The target was a zinc-binding protein.

Target sequence: MSTTEKPSGTPETALFVCFGGMSNVGTLTGLAGLEVMKQLGRQKACIFCLGGLPTQAPTVLKATEGAQHIITVDGCSINCARKLVEAAGFTPDRSLTLVTDCEIPKKSSFDFTEEDVQKVVRAILEALEEIEADKAAEAQTAP

Starting nanobody (VHH), numbered sequentially along the chain: QVQLQESGGGLVQAGGSLRLSCAASGNTDSIYGMGWYRQAPGKEREFVAAILLNGNTKYADSVKGRFTISRDNAKNTVYLQMNSLKPEDTAVYYCASLLIDYWGQGTQVTVSS

Here is the predicted structure of the unmutated complex.
Amino acid sequence: MSTTEKPSGTPETALFVCFGGMSNVGTLTGLAGLEVMKQLGRQKACIFCLGGLPTQAPTVLKATEGAQHIITVDGCSINCARKLVEAAGFTPDRSLTLVTDCEIPKKSSFDFTEEDVQKVVRAILEALEEIEADKAAEAQTAP
Amino acid sequence: QVQLQESGGGLVQAGGSLRLSCAASGNTDSIYGMGWYRQAPGKEREFVAAILLNGNTKYADSVKGRFTISRDNAKNTVYLQMNSLKPEDTAVYYCASLLIDYWGQGTQVTVSS
């Protein structure tokens, strides 16, 4: 699937990660989000500044309005990233909560393995694939 | 870094079947979910089917029930089984990654009445 059709400089998908490094699952949101960004390139998916939403930073708000899709990745069920995105008036296309969606138990900051990182990377990639496949299938049912 | 090679196209009568293959080579660690697309003369390229990393499949309405996408991870190959072919299925068929701009060169499928 080509992405060259929309070379606006704004990343296609905004990733908002909680990155609450007090726990392993919060740490994993940041590590896995960065790895997805490195694998796909920043035009396809990019970590956006979560703090820019409650502070109403103009560049973050403008970039978020321009993104085609929004994914939130939270470590635990408090869902801080999702809540902040919604409070700013945006609706995530997908929201991941690692303790439930990846079944990773909450532990201390660095109590995780490389397998855990790759598990979260895969979950984010699958969310992106679902968005792309749904978009492609829906385009063919246009009136 | 990844190369995709389609095969299995050809000429077939309406009602017949064909099986397309898409073999991936190179850095297979970068292989994500895969899809099939097609382009008929004078038309835009359209989605046909996808198989995601988790094994879930999606199909365009026009092929649902007639086409089946599948994957053999050991061979790094994705297949499109096309049954009950119609002249409107005539197109160049491409395989591609869902997330990365990797495309095959295409294989012609021609369905005669």
């Amino acid at each position: 699937m080509s992405t060259t059709e929309k070379p606006s400089g704004t990343p296609e998908t905004a990733l908002f990660v909680c990155f609450g490094g007090m726990s392993n699952v919060g740490t994993l949101t940041g590590l896995a989000g960065l790895e997805v960004m490195k694998q796909l390139g920043r035009q396809k998916a990019c970590i956006f500044c979560l703090g820019g939403l409650p502070t109403q930073a103009p560049t973050v708000l403008k970039a978020t309005e321009g993104a085609q899709h929004i994914i939130t990745v939270d470590g635990c069920s408090i869902n801080c990233a999702r809540k902040l995105v919604e409070a700013a008036g945006f609706t995530p296309d997908r929201s991941l909560t690692l303790v439930t969606d990846c079944e990773i138990p909450k532990k201390s900051s660095f109590d995780f393995t490389e397998e855990d990182v790759q598990k979260v990377v895969r979950a984010i990639l699958e969310a992106l694939e679902e968005i792309e496949a749904d978009k492609a299938a829906e385009a063919q049912t246009a009136p | 870094q990844v190369q995709l090679q389609e095969s299995g196209g050809g000429l077939v009568q309406a009602g017949g079947s064909l099986r397309l293959s898409c073999a991936a080579s190179g850095n297979t660690d970068s292989i994500y979910g895969m899809g099939w697309y097609r382009q008929a003369p004078g038309k835009e390229r359209e989605f046909v089917a996808a198989i995601l990393l988790n094994g879930n499949t999606k199909y365009a309405d026009s092929v649902k029930g007639r086409f089946t996408i599948s994957r053999d991870n050991a061979k790094n190959t994705v297949y499109l089984q096309m049954n009950s072919l119609k002249p409107e299925d005539t197109a160049v068929y491409y395989c591609a990654s869902l997330l990365i701009d990797y495309w095959g060169q295409g294989t012609q499928v021609t369905v005669s009445s």

All the structures here, and the effect of every mutation, were predicted by computer rather than measured.

In the first round, the nanobody containing Leu52Tyr was predicted to bind far more loosely than the starting design. Leu52, in CDR2, had rested against the target's Glu129 and Glu130. With tyrosine there, the model could not place the binder with confidence. The bulkier ring may have been hard to accommodate in these surroundings, but there were no new contacts to check that against. The starting design remained the baseline.

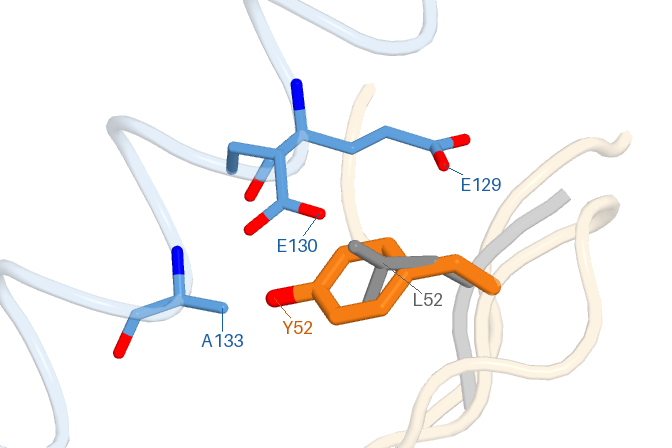
Leu52Tyr laid onto the earlier design's pose near target Glu129, Glu130 and Ala133, with the old side chain gray, the new one orange and the target's residues blue. These views use one predicted model apiece and draw its polar contacts as dashes; the description keeps to bonds found in a majority of the models.

Under Gly33Ala and Lys58Gln together, predicted binding was impaired. In CDR1, Ala33 kept glycine's backbone hydrogen bond to target Glu129 and added some packing. Framework-adjacent Lys58, at the end of CDR2, had formed salt bridges with target Glu130 and Asp134, whereas the neutral glutamine offered a hydrogen bond to Asp134 and kept the contact with Ala133. Giving up a positive charge beside this acidic patch was a plausible cost, though neither mutation was tested alone. Both were dropped.

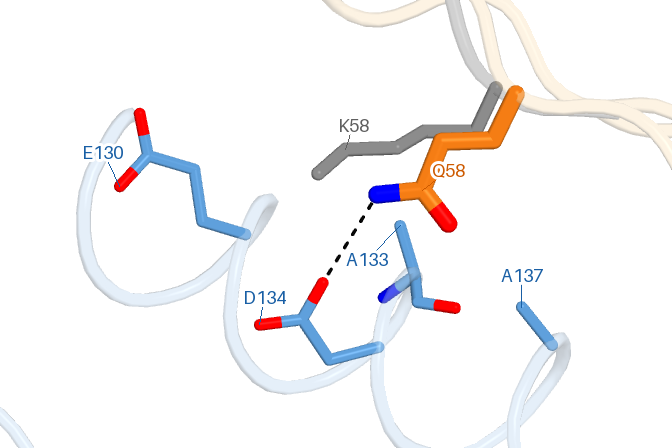
Lys58Gln beside target Glu130, Ala133, Asp134 and Ala137.

According to the model, Leu53Gly left binding about the same. This CDR2 residue hydrogen-bonded to target Glu129 through its backbone, which glycine could do equally well. The leucine side chain apparently contributed little at this stage, and the baseline stayed as it was.

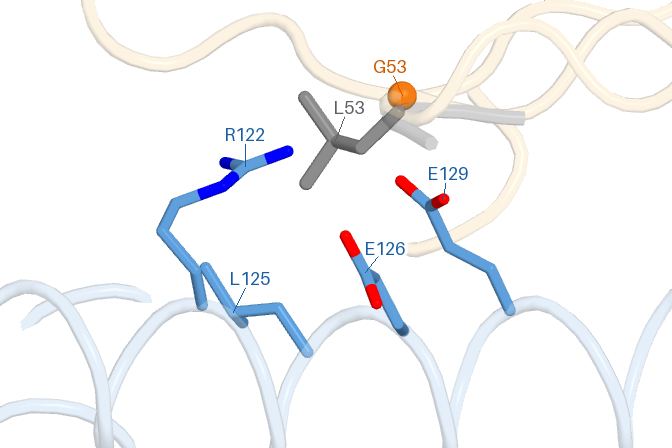
Leu53Gly near target Arg122, Leu125, Glu126 and Glu129.

Giving the binder Leu52Tyr and Leu99Ile produced a large predicted loss of binding, with no reliable pose. Leu99, in CDR3, had sat against the target's Leu40, Leu125, Leu128 and Glu129, a mostly hydrophobic patch. Isoleucine branches closer to the backbone and might fit it differently. However, Leu52Tyr had done similar damage by itself, so this discarded pair revealed little about position 99.

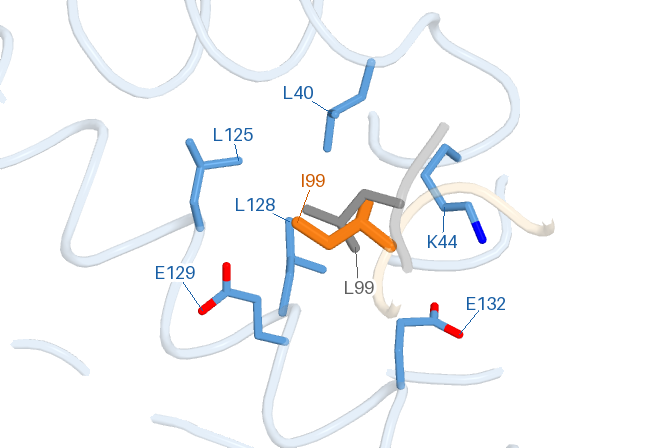
Leu99Ile among target Leu40, Lys44, Leu125, Leu128, Glu129 and Glu132.

By the model's reckoning, the variant with Tyr32Phe and Leu52Phe was a weaker binder than the baseline. In CDR1, Phe32 still lay against target Leu40 and Leu125, but without tyrosine's hydroxyl it lost the hydrogen bond to Gln39. Phe52 kept leucine's contacts and reached target Ala133, while the binder's Asn56 and Lys58 lost their polar links to Glu130. The extra packing may not have made up for the missing polar contacts. Neither mutation was kept.

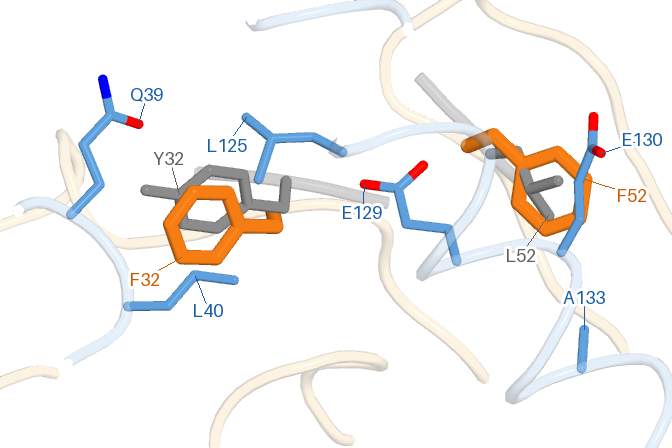
Tyr32Phe and Leu52Phe with target Gln39, Leu40, Leu125, Glu129, Glu130 and Ala133.

The sequence containing Tyr32Arg was predicted to bind about as tightly as the baseline. Arginine preserved the hydrogen bond to target Gln39 and the packing on Leu125, although it no longer touched Leu40. This suggested that a long side chain with a polar tip could stand in for the aromatic ring. With no clear gain, Tyr32 stayed.

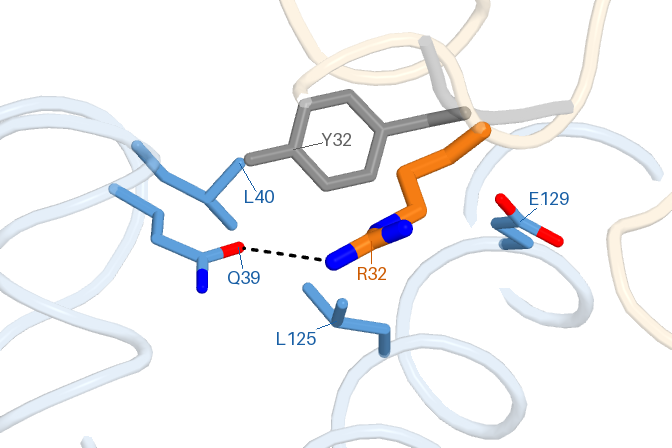
Tyr32Arg near target Gln39, Leu40, Leu125 and Glu129.

With Ala96Leu and Leu99Tyr, both in CDR3, modelled binding was severely impaired and no dependable pose emerged. Ala96 had made no steady contact with the target, so a larger residue there might have disturbed the loop itself. Tyrosine at 99 put a big, polar-tipped ring where leucine had met the hydrophobic patch. Either could have been responsible, and both were discarded.

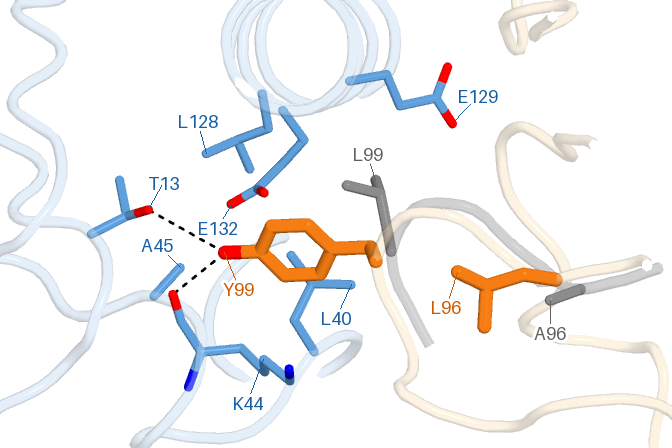
Leu99Tyr and Ala96Leu with target Thr13, Leu40, Lys44, Ala45, Leu128, Glu129 and Glu132.

The model indicated that Lys58Arg with Ile100Val left binding essentially unaffected. Arg58 retained the salt bridge to target Asp134 and the packing on Ala133, but not the bridge to Glu130. In CDR3, the shorter Val100 only grazed target Leu40, which isoleucine had packed against. Neither lost contact seemed essential, and the baseline was unchanged.

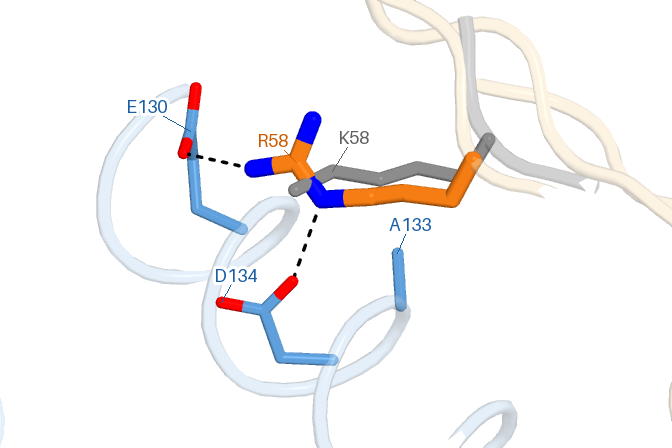
Lys58Arg beside target Glu130, Ala133 and Asp134.

When the binder took on Asn54Ser, the result was a predicted improvement in binding. Asn54, in CDR2, had simply leaned on target Glu126. Serine hydrogen-bonded to it through both backbone and side chain, and the binder's Leu52 came into contact with it too. A small hydroxyl side chain probably let the loop settle around the carboxylate. The gain came even though Asn56 and Lys58 lost their links to target Glu130, and Leu99 its contact with Leu125. This design became the baseline.

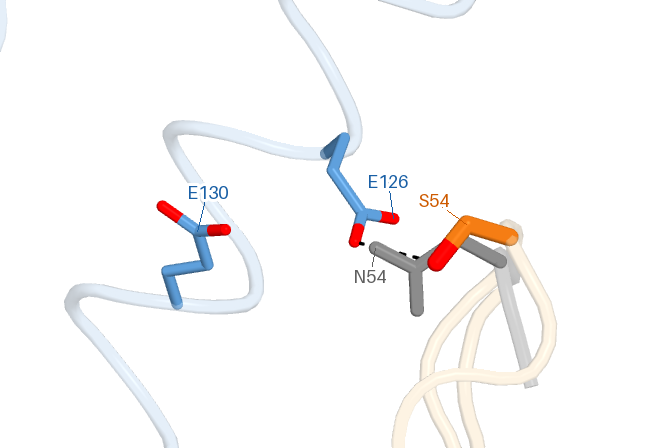
Asn54Ser near target Glu126 and Glu130.

The variant adding Leu52Tyr and Leu53Ile was computed to be a stronger binder than the new baseline. Tyr52 covered target Glu126, Glu129 and Glu130, as leucine had, and extended to Ala133. Leu53, which in this baseline touched target Arg122 and Leu125, gave way to an isoleucine lying against Arg122, Glu126 and Glu129, with the backbone hydrogen bond to Glu129 intact. The binder's Phe47 also picked up target Ala133.

The same tyrosine had been very costly in the starting design. Ser54, Ile53 or both may have set the loop so that the ring could lie along the target's helix, though the pair's separate contributions were not resolved. Both mutations were carried forward.

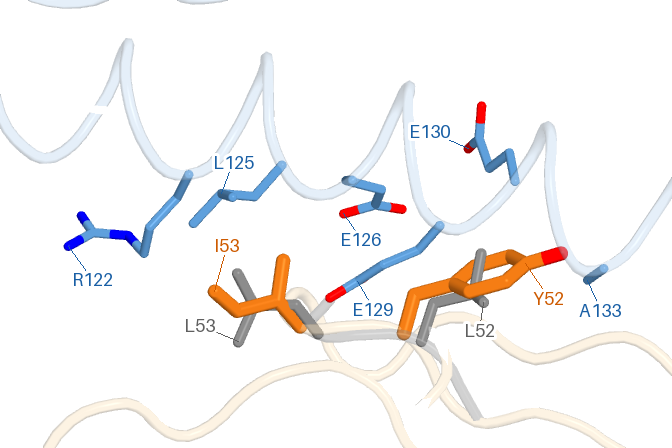
Leu53Ile and Leu52Tyr with target Arg122, Leu125, Glu126, Glu129, Glu130 and Ala133.

The sequence containing Tyr32His and Asn56Phe was predicted to bind far more loosely, and its placement on the target was uncertain. Tyr32 had linked target Gln39, Leu40 and Leu125, and Asn56 in CDR2 was by now hydrogen-bonded to Glu126. Histidine may have lacked the reach of tyrosine or arginine, and phenylalanine has no side-chain donor for a carboxylate. The loss could not be pinned on either, and the baseline stood.

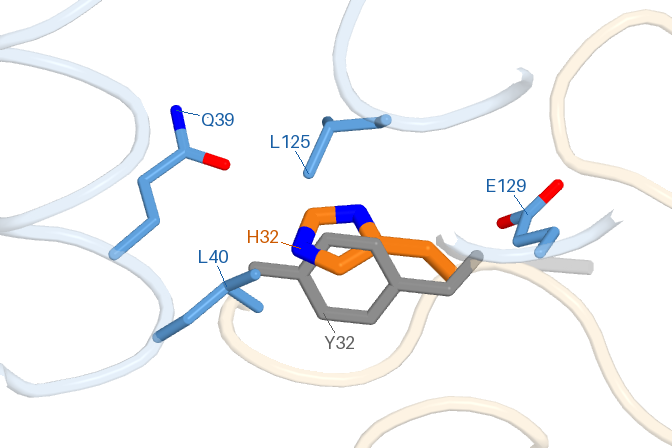
Tyr32His near target Gln39, Leu40, Leu125 and Glu129.

Under Asp29Ser and Ile100Lys, predicted binding improved. Position 29, in CDR1, had no steady target contact before or after. Ile100 had been only brushing target Leu40, whereas lysine formed a hydrogen bond to the backbone of Gln39. That bond was the visible gain, but the pair also made the binder more positive, which might suit such an acidic surface. The credit could not be divided, and both joined the baseline.

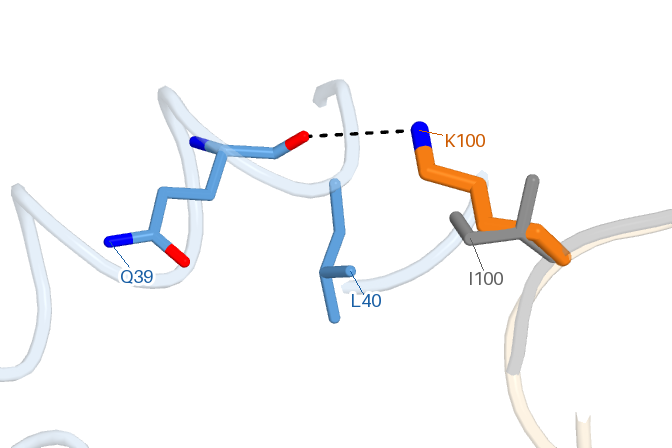
Ile100Lys beside target Gln39 and Leu40.

According to the model, Ile53Leu with Lys100Arg decreased binding. Leu53 kept the backbone bond to target Glu129 but touched Leu125 in place of Arg122 and Glu126, and neighbouring Ser54 lost its backbone bond to Glu126. Arg100 made only glancing contact with target Gln39 and Leu40, without lysine's hydrogen bond. Since the charge was unchanged, side-chain shape probably mattered at one or both sites. Ile53 and Lys100 stayed.

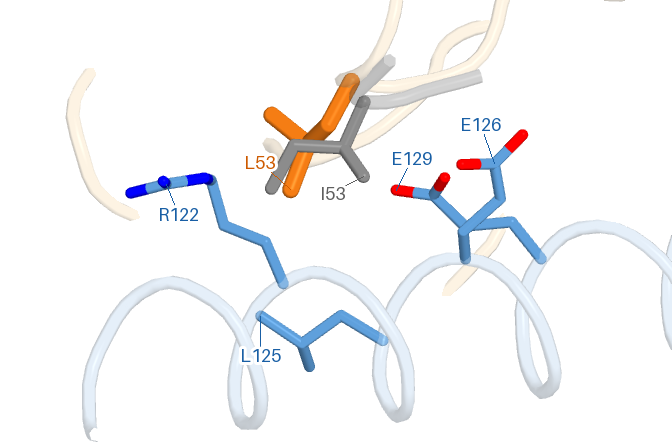
Ile53Leu near target Arg122, Leu125, Glu126 and Glu129.

Introducing Gly33Leu and Ile53Val led to a large predicted loss of binding and left the pose unresolved. Both original residues had hydrogen-bonded to target Glu129 through their backbones. A leucine at 33 could have crowded that close approach, while valine would offer less surface to Arg122 and Glu126. Glycine had been tolerated at 53 in the starting design, which pointed tentatively to position 33. The pair was not kept.

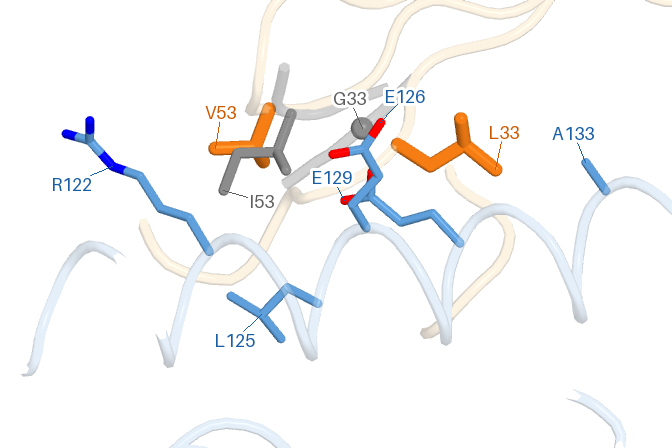
Ile53Val and Gly33Leu with target Arg122, Leu125, Glu126, Glu129 and Ala133.

By the model's reckoning, the variant with Leu98Val and Leu99Gly was a far weaker binder than the baseline, with no trustworthy pose. In CDR3, Leu98 had packed against target Glu129, and Leu99 against Leu40, Leu128 and Glu129. Shortening one and removing the other's side chain probably stripped away much of the loop's hydrophobic contact, and glycine may also have made it floppier. The baseline was retained.

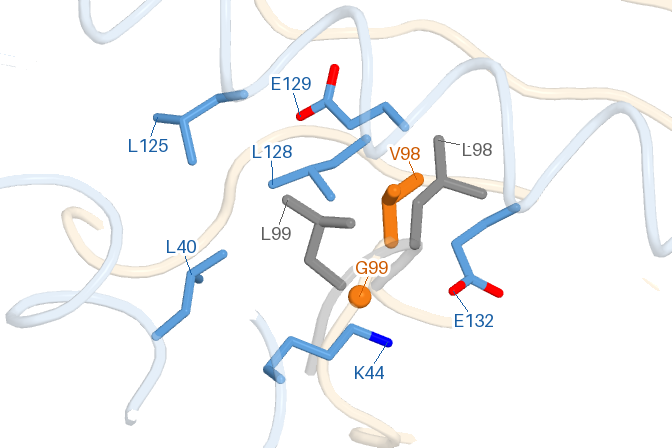
Leu99Gly and Leu98Val laid onto the earlier design's pose, with target Leu40, Lys44, Leu125, Leu128, Glu129 and Glu132.

The best design overall came from round twelve and carried Asp29Ser, Leu52Tyr, Leu53Ile, Asn54Ser and Ile100Lys. It had a confidently modelled interface and was predicted to bind far better than the starting nanobody.

Final sequence: QVQLQESGGGLVQAGGSLRLSCAASGNTSSIYGMGWYRQAPGKEREFVAAIYISGNTKYADSVKGRFTISRDNAKNTVYLQMNSLKPEDTAVYYCASLLKDYWGQGTQVTVSS

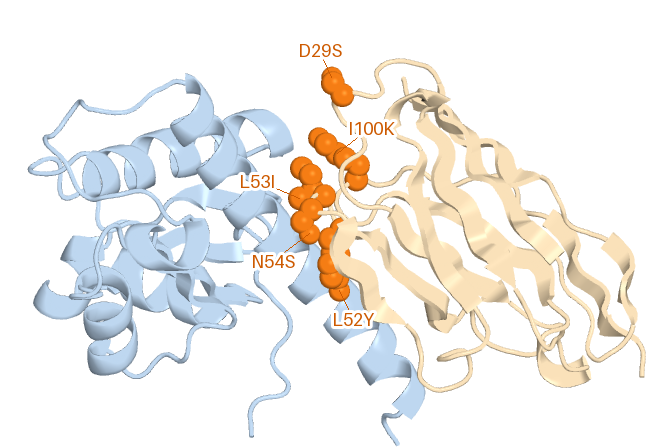
The whole final complex, with the target pale blue, the binder pale orange and the side chains that differ from the start shown as orange spheres.

The predictions favored a binder that met the target's acidic helical face with hydrogen-bond donors and close packing. Target Glu129 was central, bonded to the backbones of binder Gly33 and Ile53 and flanked by Tyr52, Leu98 and Leu99. Target Glu126 was well served by a small serine at 54, supported by Asn56. Tyrosine at 52 was favored only in the company of Ile53 and Ser54. Farther along, a positive side chain at 58 paired with target Asp134, and framework Phe47 lay over Ala133, Ala136 and Ala137.

On the other side of the site, the predictions favored leucine at binder position 99 against target Leu40 and Leu128, a long hydrogen-bonding side chain at 32 for Gln39, and lysine at 100 to reach that residue's backbone. They cautioned against adding bulk at 33, neutralizing 58, putting phenylalanine at 56 and replacing Leu99, although each of those warnings rested on paired mutations.